Binder swaps against a 2'-5' RNA ligase family protein

A histidine on one strand, with a phenylalanine and a leucine nearby, marks this site on the target, a 2'-5' RNA ligase family protein from Acetobacteraceae. The binder is a helical, 73-residue minibinder. Every structure here, and every gain, loss or tie, is a computed estimate rather than a measurement.

Target sequence: MSNAPLVLTVELEPQAQKWAQDLRTAHFPPARNIVPAHVTLFHALPFDSAPQVLDHIVTNRPAPGVRIEAPFSLGGGVAFRLSCPEIAVIRSGIAALFPSASLKPQDRAPWRPHLTVQNKVSAETASTLLATLRSAPRPEESHAAALRLWRYENGPWHPLARLAFDPPVPA

Starting binder: MPDEDLEEAFAKYGIDYEEFEAYIDKYGFGQGDVDDLRRFVRRFLEENYDFSDKAIDEIIEDAIDDLVDYFYG

Modelled complex:
């Protein structure tokens, strides 16, 4: 019987997801690059909450927008900031399912979405990548293809569900 | 688990991990880069412990990988 917590993430649309995954493949140490590129909504939902969370999430709606903004330093890596106000609303609805005490502090704090593409390298290696990425093209206007629910495990996370959105509203 | 790794790193210095979690609840951290994270943790240590400035520098740099995993993992 597993009491391991659940992880809830955003999967980006295929172009942005591939772009992020290619960056991780190039820049994340291979032995540490064990989960796909992702945007974390919750790091540690209660271990038994999958039915409640999955029943709450409504995905028969247009895919919510995601803007991929400037990269920033993690010291030993690089992440991109994101702006995704529609997903923030979805996240708030999920958080409201739980008493505050049943969520970890990192999940109760104000959500600041980010997309990590490098970690666990030297500060010098990270600084070089950051400088490169600041002027490199990125898929600035993107969207979420799906929410993904996982069980946390040491090593690769165990997939539990994928909840796909409808296509985005045409621009 | 990033929270378990951070708890272990803090235990080396006698830093109470539950007290750090309460600090996050009270003040929040969700913005900035790694330098903002260092400043957040420095303030926590200054407010709750009697470490010297040099000791705080060493604690933060020893724990920075676990802190980054906790907040950005």
């Amino acid at each position: 019987m597993s009491n391991a917590p659940l992880v809830l993430t955003v999967e980006l649309e295929p172009q942005a997801q591939k772009w992020a995954q290619d960056l991780r493949t190039a820049h994340f140490p291979p032995a540490r690059n064990i989960v796909p590129a992702h945007v974390t909504l919750f790091h540690a939902l209660p271990f038994d909450s999958a039915p409640q969370v999955l029943d709450h999430i409504v995905t028969n709606r247009p895919a919510p927008g995601v803007r991929i903004e400037a990269p920033f330093s993690l010291g030993g890596g690089v992440a991109f900031r994101l702006s995704c106000p529609e997903i923030a609303v979805i996240r708030s609805g999920i958080a409201a399912l739980f008493p505050s005490a049943s969520l970890k502090p990192q999940d109760r704090a104000p959500w600041r979405p980010h997309l990590t593409v490098q970690n666990k390298v030297s500060a010098e290696t990270a600084s070089t990548l950051l400088a490169t990425l600041r002027s490199a093209p990125r898929p600035e206007e993107s969207h979420a293809a799906a929410l993904r629910l996982w069980r946390y495990e040491n090593g690769p996370w165990h997939p539990l569900a994928r909840l796909a959105f409808d296509p985005p509203v045409p621009a | 688990m990033p929270d378990e790794d951070l708890e272990e790193a803090f235990a080396k210095y006698g830093i109470d991990y539950e007290e750090f979690e309460a600090y996050i609840d009270k003040y929040g951290f969700g913005q900035g880069d790694v330098d903002d994270l260092r400043r957040f943790v420095r303030r926590f240590l200054e407010e709750n412990y009697d470490f010297s400035d040099k000791a705080i520098d060493e604690i933060i740099e020893d724990a920075i990988d676990d802190l980054v995993d906790y907040f950005y993992g």

Each trial makes swaps in the template, the best design so far, and is compared with it.

1. Binder V34 pairs backbones with target S73 and rests against S73, L74 and G75, while binder F71 grazes target H114. Does V34T/F71Y push predicted affinity up or down? Down, a long way. The variant cannot be placed reliably. Both swaps add a hydroxyl to a nonpolar side chain, which may be costly to bury, but neither is tested alone.

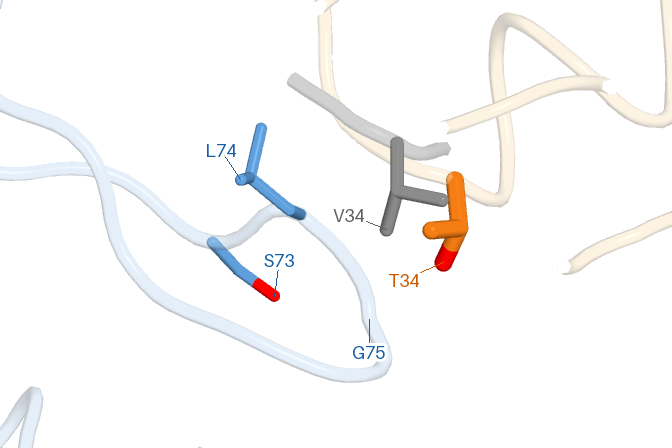
V34T beside target S73, L74 and G75, with the old side chain gray, the new one orange and target residues blue. Only one of the repeated predictions is pictured each time, with dashes for its possible hydrogen bonds; the description keeps to bonds found in a majority of the models.

2. Binder D25 contacts target P105 and forms a salt bridge with R108, and binder G30 skims target R112. Binder Y72 lies against target F72, L74 and H114, its backbone hydrogen-bonding to H114 and T116. Does D25R/G30L/Y72D enhance binding? No, predicted binding falls, and the binder's placement becomes uncertain. Arginine facing arginine could repel, and aspartate is a poor substitute for a ring among nonpolar neighbors.

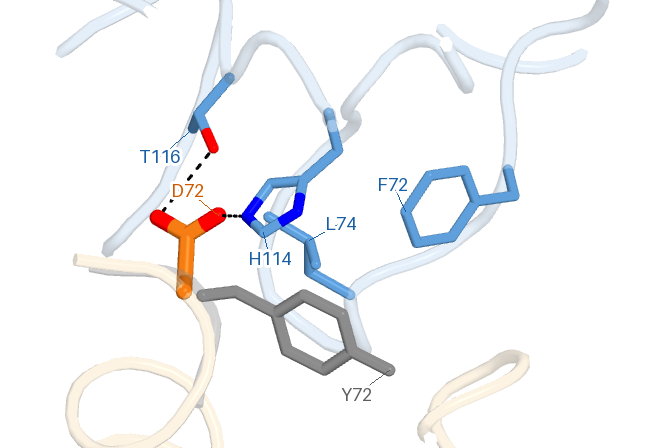
Y72D with target F72, L74, H114 and T116.

3. Binder G28, in a loop, has no lasting target contact, and the terminal G73 only brushes target H38, T40 and H43. Would G28P/G73Y outcompete the template? Yes, the prediction says it would. P28 meets target P110. Y73 nestles against target H43, Y152 and W157, hydrogen-bonding to W157 and, through its backbone, to T40. Binder F71 gains a backbone bond to target R112 as binder Q31 loses contact there. The tyrosine probably fills an aromatic recess while the proline stiffens the loop. Both carry forward.

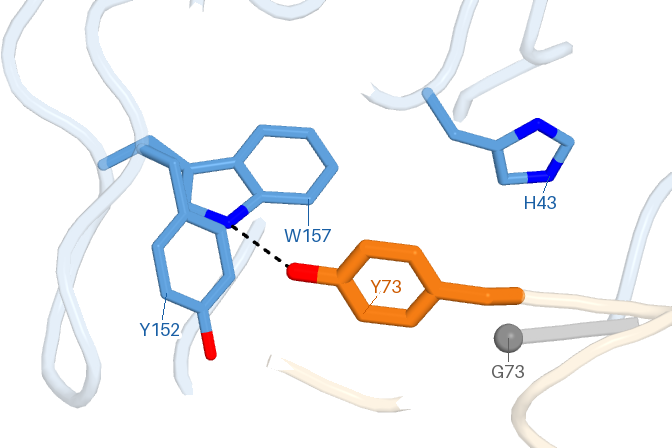
G73Y with target H43, Y152 and W157.

4. Binder M1 lies against target P5 and Y152, with a backbone hydrogen bond as well, and binder E21 touches target P105. Which way does M1S/E21Q move predicted affinity? Neither way, it seems. S1 keeps only the Y152 contact, and Q21 still meets P105. Small gains and losses elsewhere may cancel out. The template stays.

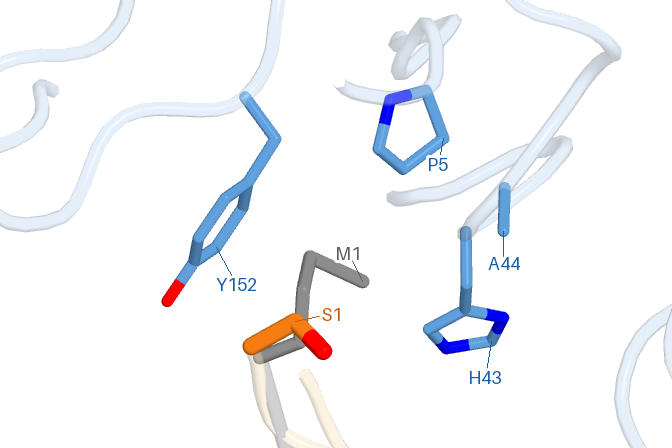
M1S with target P5, H43, A44 and Y152.

5. Binder D3 forms a salt bridge with target K104, binder Y13 has no regular target contact, and binder E21 touches target P105. Does D3E/Y13H/E21Q improve binding? Yes, in the model it does. E3 keeps the bridge and also lies along K104, while H13 stays clear and Q21 holds P105. Binder Y70 gains a side-chain hydrogen bond to target Q106, and binder Y73 trades its bond to target W157 for one to the H43 backbone. Glutamate's longer reach may help, though the credit cannot be divided. All three enter the template.

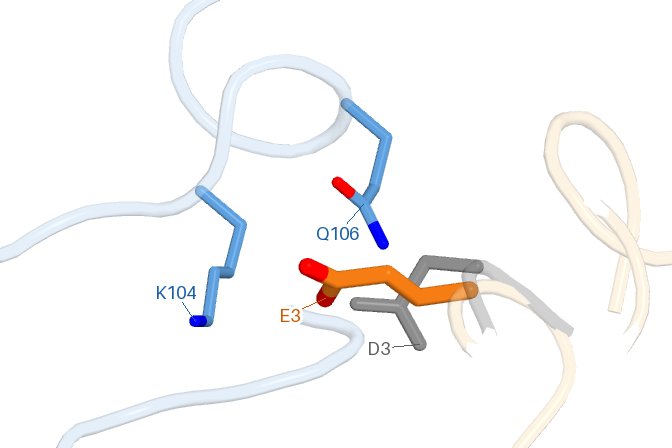
D3E with target K104 and Q106.

6. Binder Y72 sits against target F72, L74 and H114, with a backbone bond to H114. Would Y72L beat the template? No, it is predicted to lose badly, and no dependable arrangement emerges. This lone swap suggests that being hydrophobic is not enough here: leucine lacks the broad, flat ring that can lie against aromatic neighbors.

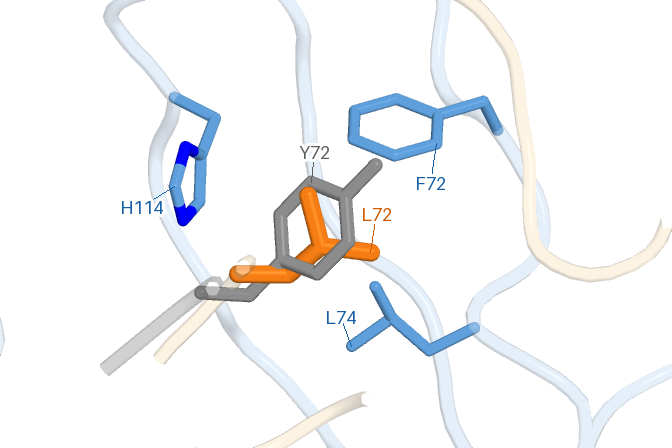
Y72L with target F72, L74 and H114.

7. Binder I24 rests on target P105, and binder D25 pairs with target R108. Does I24V/D25E raise or lower expected affinity? It lowers it sharply. E25 keeps the salt bridge and adds contact with R108, but V24 leaves P105 and only grazes target A109. The binder's first two residues also lose contacts with target P5 and Y152. These modest changes in length may upset a close fit.

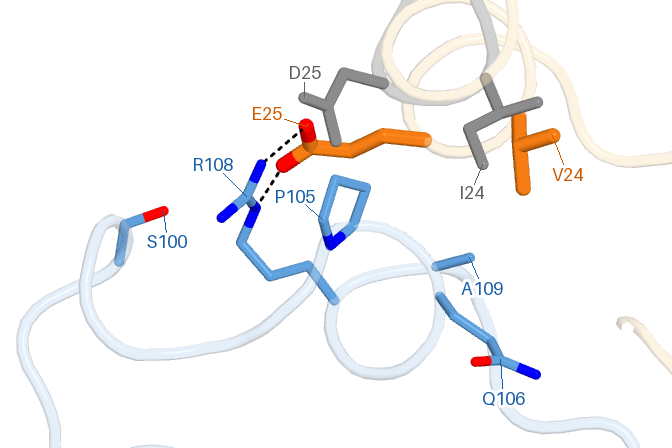
I24V/D25E with target S100, P105, Q106, R108 and A109.

8. Binder Q21 touches target P105, binder Q31 skims target R81, and binder D69 has a hydrogen bond to target N119 and a salt bridge with K120. Does Q21W/Q31V/D69Q strengthen binding? No, computed binding is much weaker, with no trustworthy placement. Glutamine cannot supply the charge that complements K120, and tryptophan may crowd P105, but the cause is unresolved.

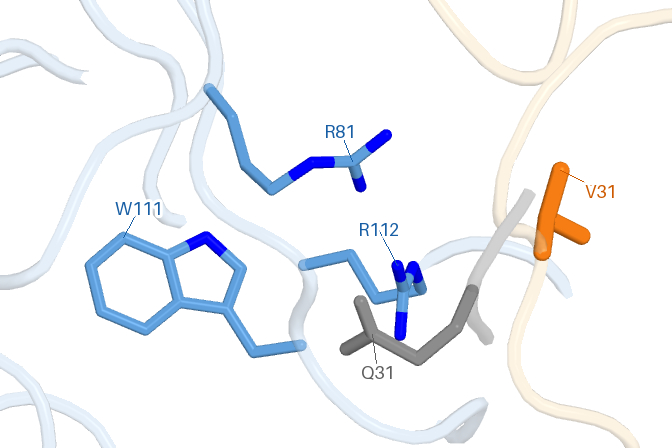
Q31V with target R81, W111 and R112.

9. Binder E3 lies along target K104 and pairs with its charge. Would E3L win against the template? No, it is expected to lose by a wide margin. L3 leaves K104 and just reaches target Q106, while binder Y70 now bonds to Q106 through its backbone instead of its side chain. Since aspartate and glutamate both make the salt bridge, negative charge is probably what this position needs.

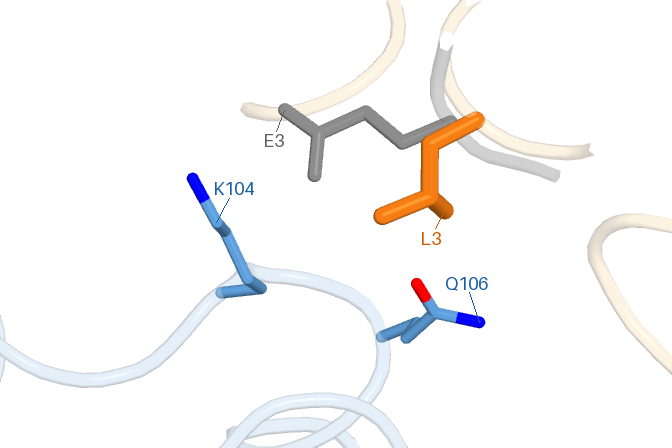
E3L with target K104 and Q106.

10. Binder D25 pairs with target R108, binder Y70 touches and hydrogen-bonds to target Q106, and the backbone of binder F71 bonds to target R112. Where does D25E/Y70A/F71R send predicted affinity? Steeply down. The binder docks differently, with E25 against target L74 and G75 and neither A70 nor R71 in sustained contact. Removing two neighboring rings may undermine the original fit.

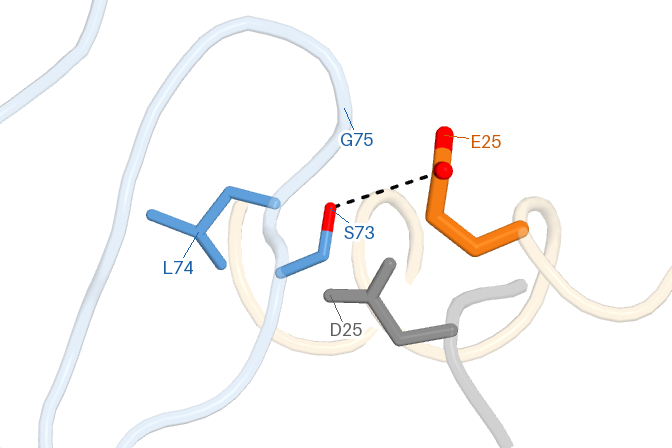
D25E with target S73, L74 and G75, the old binder laid onto the new pose.

11. Binder D65 lightly touches target K120, binder V68 rests on target L74, and the backbone of binder F71 bonds to target R112. Does D65E/V68Y/F71M enhance binding? No, predicted binding drops greatly, and the complex is too uncertain to read. Tyrosine may be too bulky beside L74, or the ring at binder position 71 may be missed.

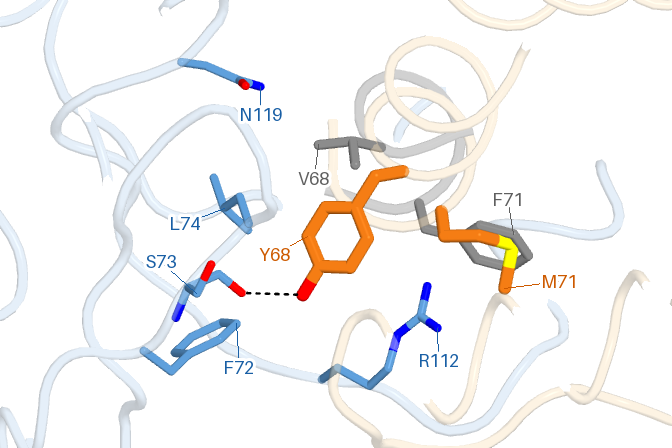
V68Y/F71M with target F72, S73, L74, R112 and N119.

12. Binder G32, in a loop, makes glancing contact with target F72 and R81. Would G32D outcompete the template? No, the model has it losing. D32 gains a backbone hydrogen bond to R81, so the contacts do not explain the loss. Perhaps the loop needs a bend that glycine adopts more easily.

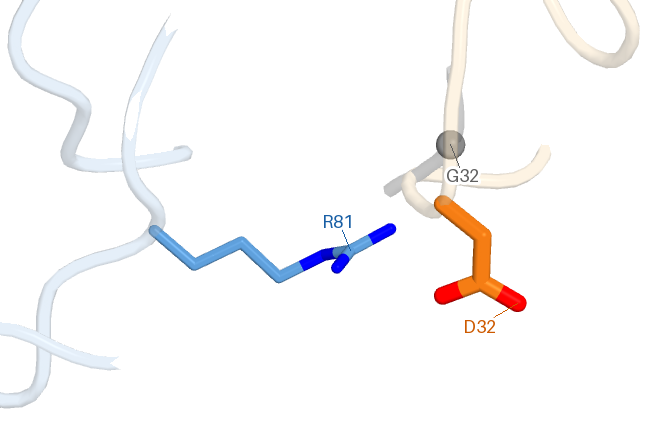
G32D with target R81.

13. Binder F29, in the same loop, brushes target A109 and R112. Does F29Y move predicted affinity up or down? Up, by a lot. Y29 itself only grazes A109, but the backbones of binder G30 and Q31 now hydrogen-bond to target R112 and R81 respectively, and binder D25 regains target P105. The effect looks indirect, with the hydroxyl perhaps settling the loop into a better shape. F29Y joins the template.

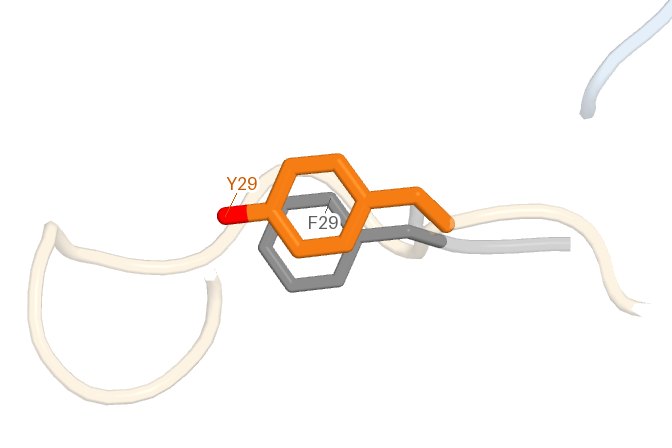
F29Y, with no target residue close enough to be drawn.

14. Binder M1 contacts target P5 and Y152 and bonds through its backbone to N154, while binder P2 rests on target Y152. Does M1L/P2D help binding? No, it is predicted to hurt severely. L1 shifts to target H43, D2 has no lasting contact, and binder Y70 loses its bond to target Q106. Serine was tolerated at position 1 in trial 4, so suspicion falls on losing the proline ring against Y152, though that swap is not isolated.

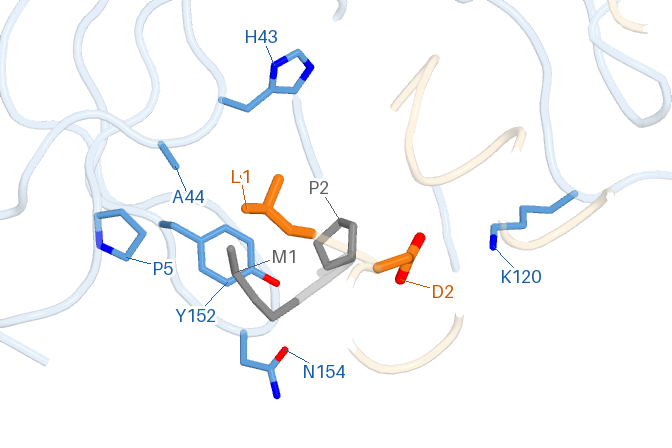
M1L/P2D with target P5, H43, A44, K120, Y152 and N154.

15. Binder Y70 engages target Q106, binder Y72 lies against target F72, L74 and H114, and binder Y73 contacts target T40, H43, Y152 and W157. Would Y70H/Y72N/Y73N displace the template? No, it is predicted to fall far behind, without a credible docking position. Smaller polar side chains probably cannot cover the surfaces these tyrosines occupy.

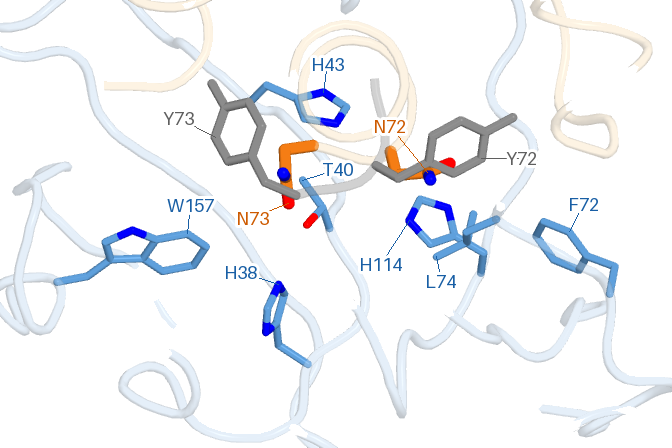
Y72N/Y73N with target H38, T40, H43, F72, L74, H114 and W157, the variant laid onto the earlier design's pose.

16. Binder Y72 meets target F72, L74 and H114, and the hydroxyl of binder Y73 bonds to the backbone of target H43, with its ring against H43, Y152 and W157. Does Y72K/Y73F push expected affinity up or down? Far down. The binder adopts another position, where neither new residue keeps a target contact. Losing Y72 could suffice, as trial 6 suggests, so the worth of the Y73 hydroxyl remains open.

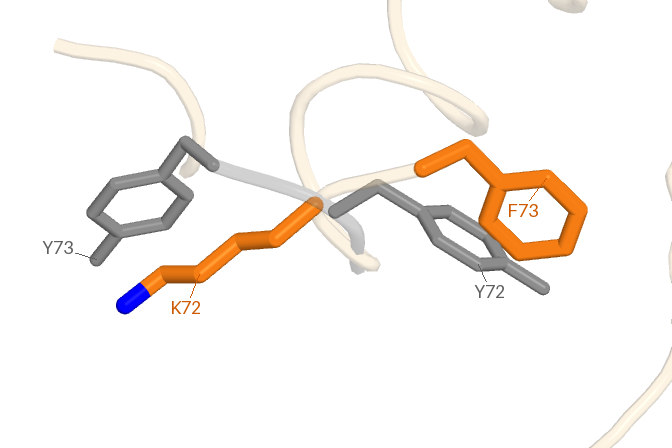
Y72K/Y73F, the old binder laid onto the new pose, with no target residue close enough to be drawn.

The best design is the template from trial 13, carrying D3E/Y13H/E21Q/G28P/F29Y/G73Y. It is predicted to bind far better than the start, with a confidently modelled interface.

Final binder: MPEEDLEEAFAKHGIDYEEFQAYIDKYPYGQGDVDDLRRFVRRFLEENYDFSDKAIDEIIEDAIDDLVDYFYY

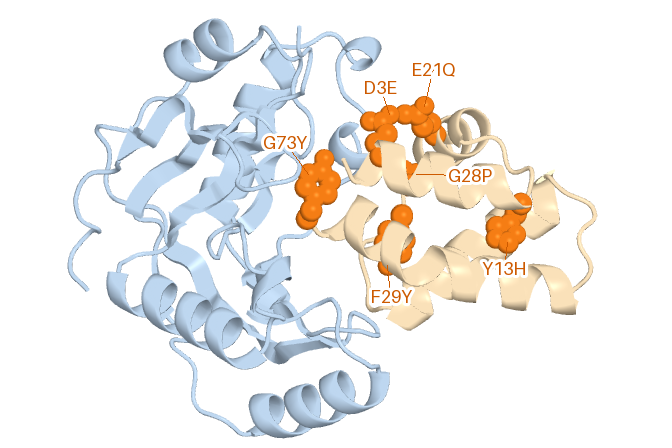
The whole final complex, target pale blue and binder pale orange, with side chains that differ from the start as orange spheres.

What does this target want? The predictions favor tyrosines at the binder's end: Y72 against target F72, L74 and H114, Y73 among target H43, Y152 and W157, and Y70 at target Q106. They favor an acid at binder position 3 for target K104, and tyrosine at 29 in a loop that keeps G32 and offers its backbone to target R81 and R112.

With evidence only from combined swaps, they also favor binder D25 and D69 opposite target R108 and K120, and close nonpolar fits: binder P2 on target Y152, I24 on P105, P28 on P110, and V34 and V68 on L74. They argue against replacing Y72 with a nonaromatic residue, removing the charge at position 3, or putting aspartate at 32, and they suggest keeping F71 as it is.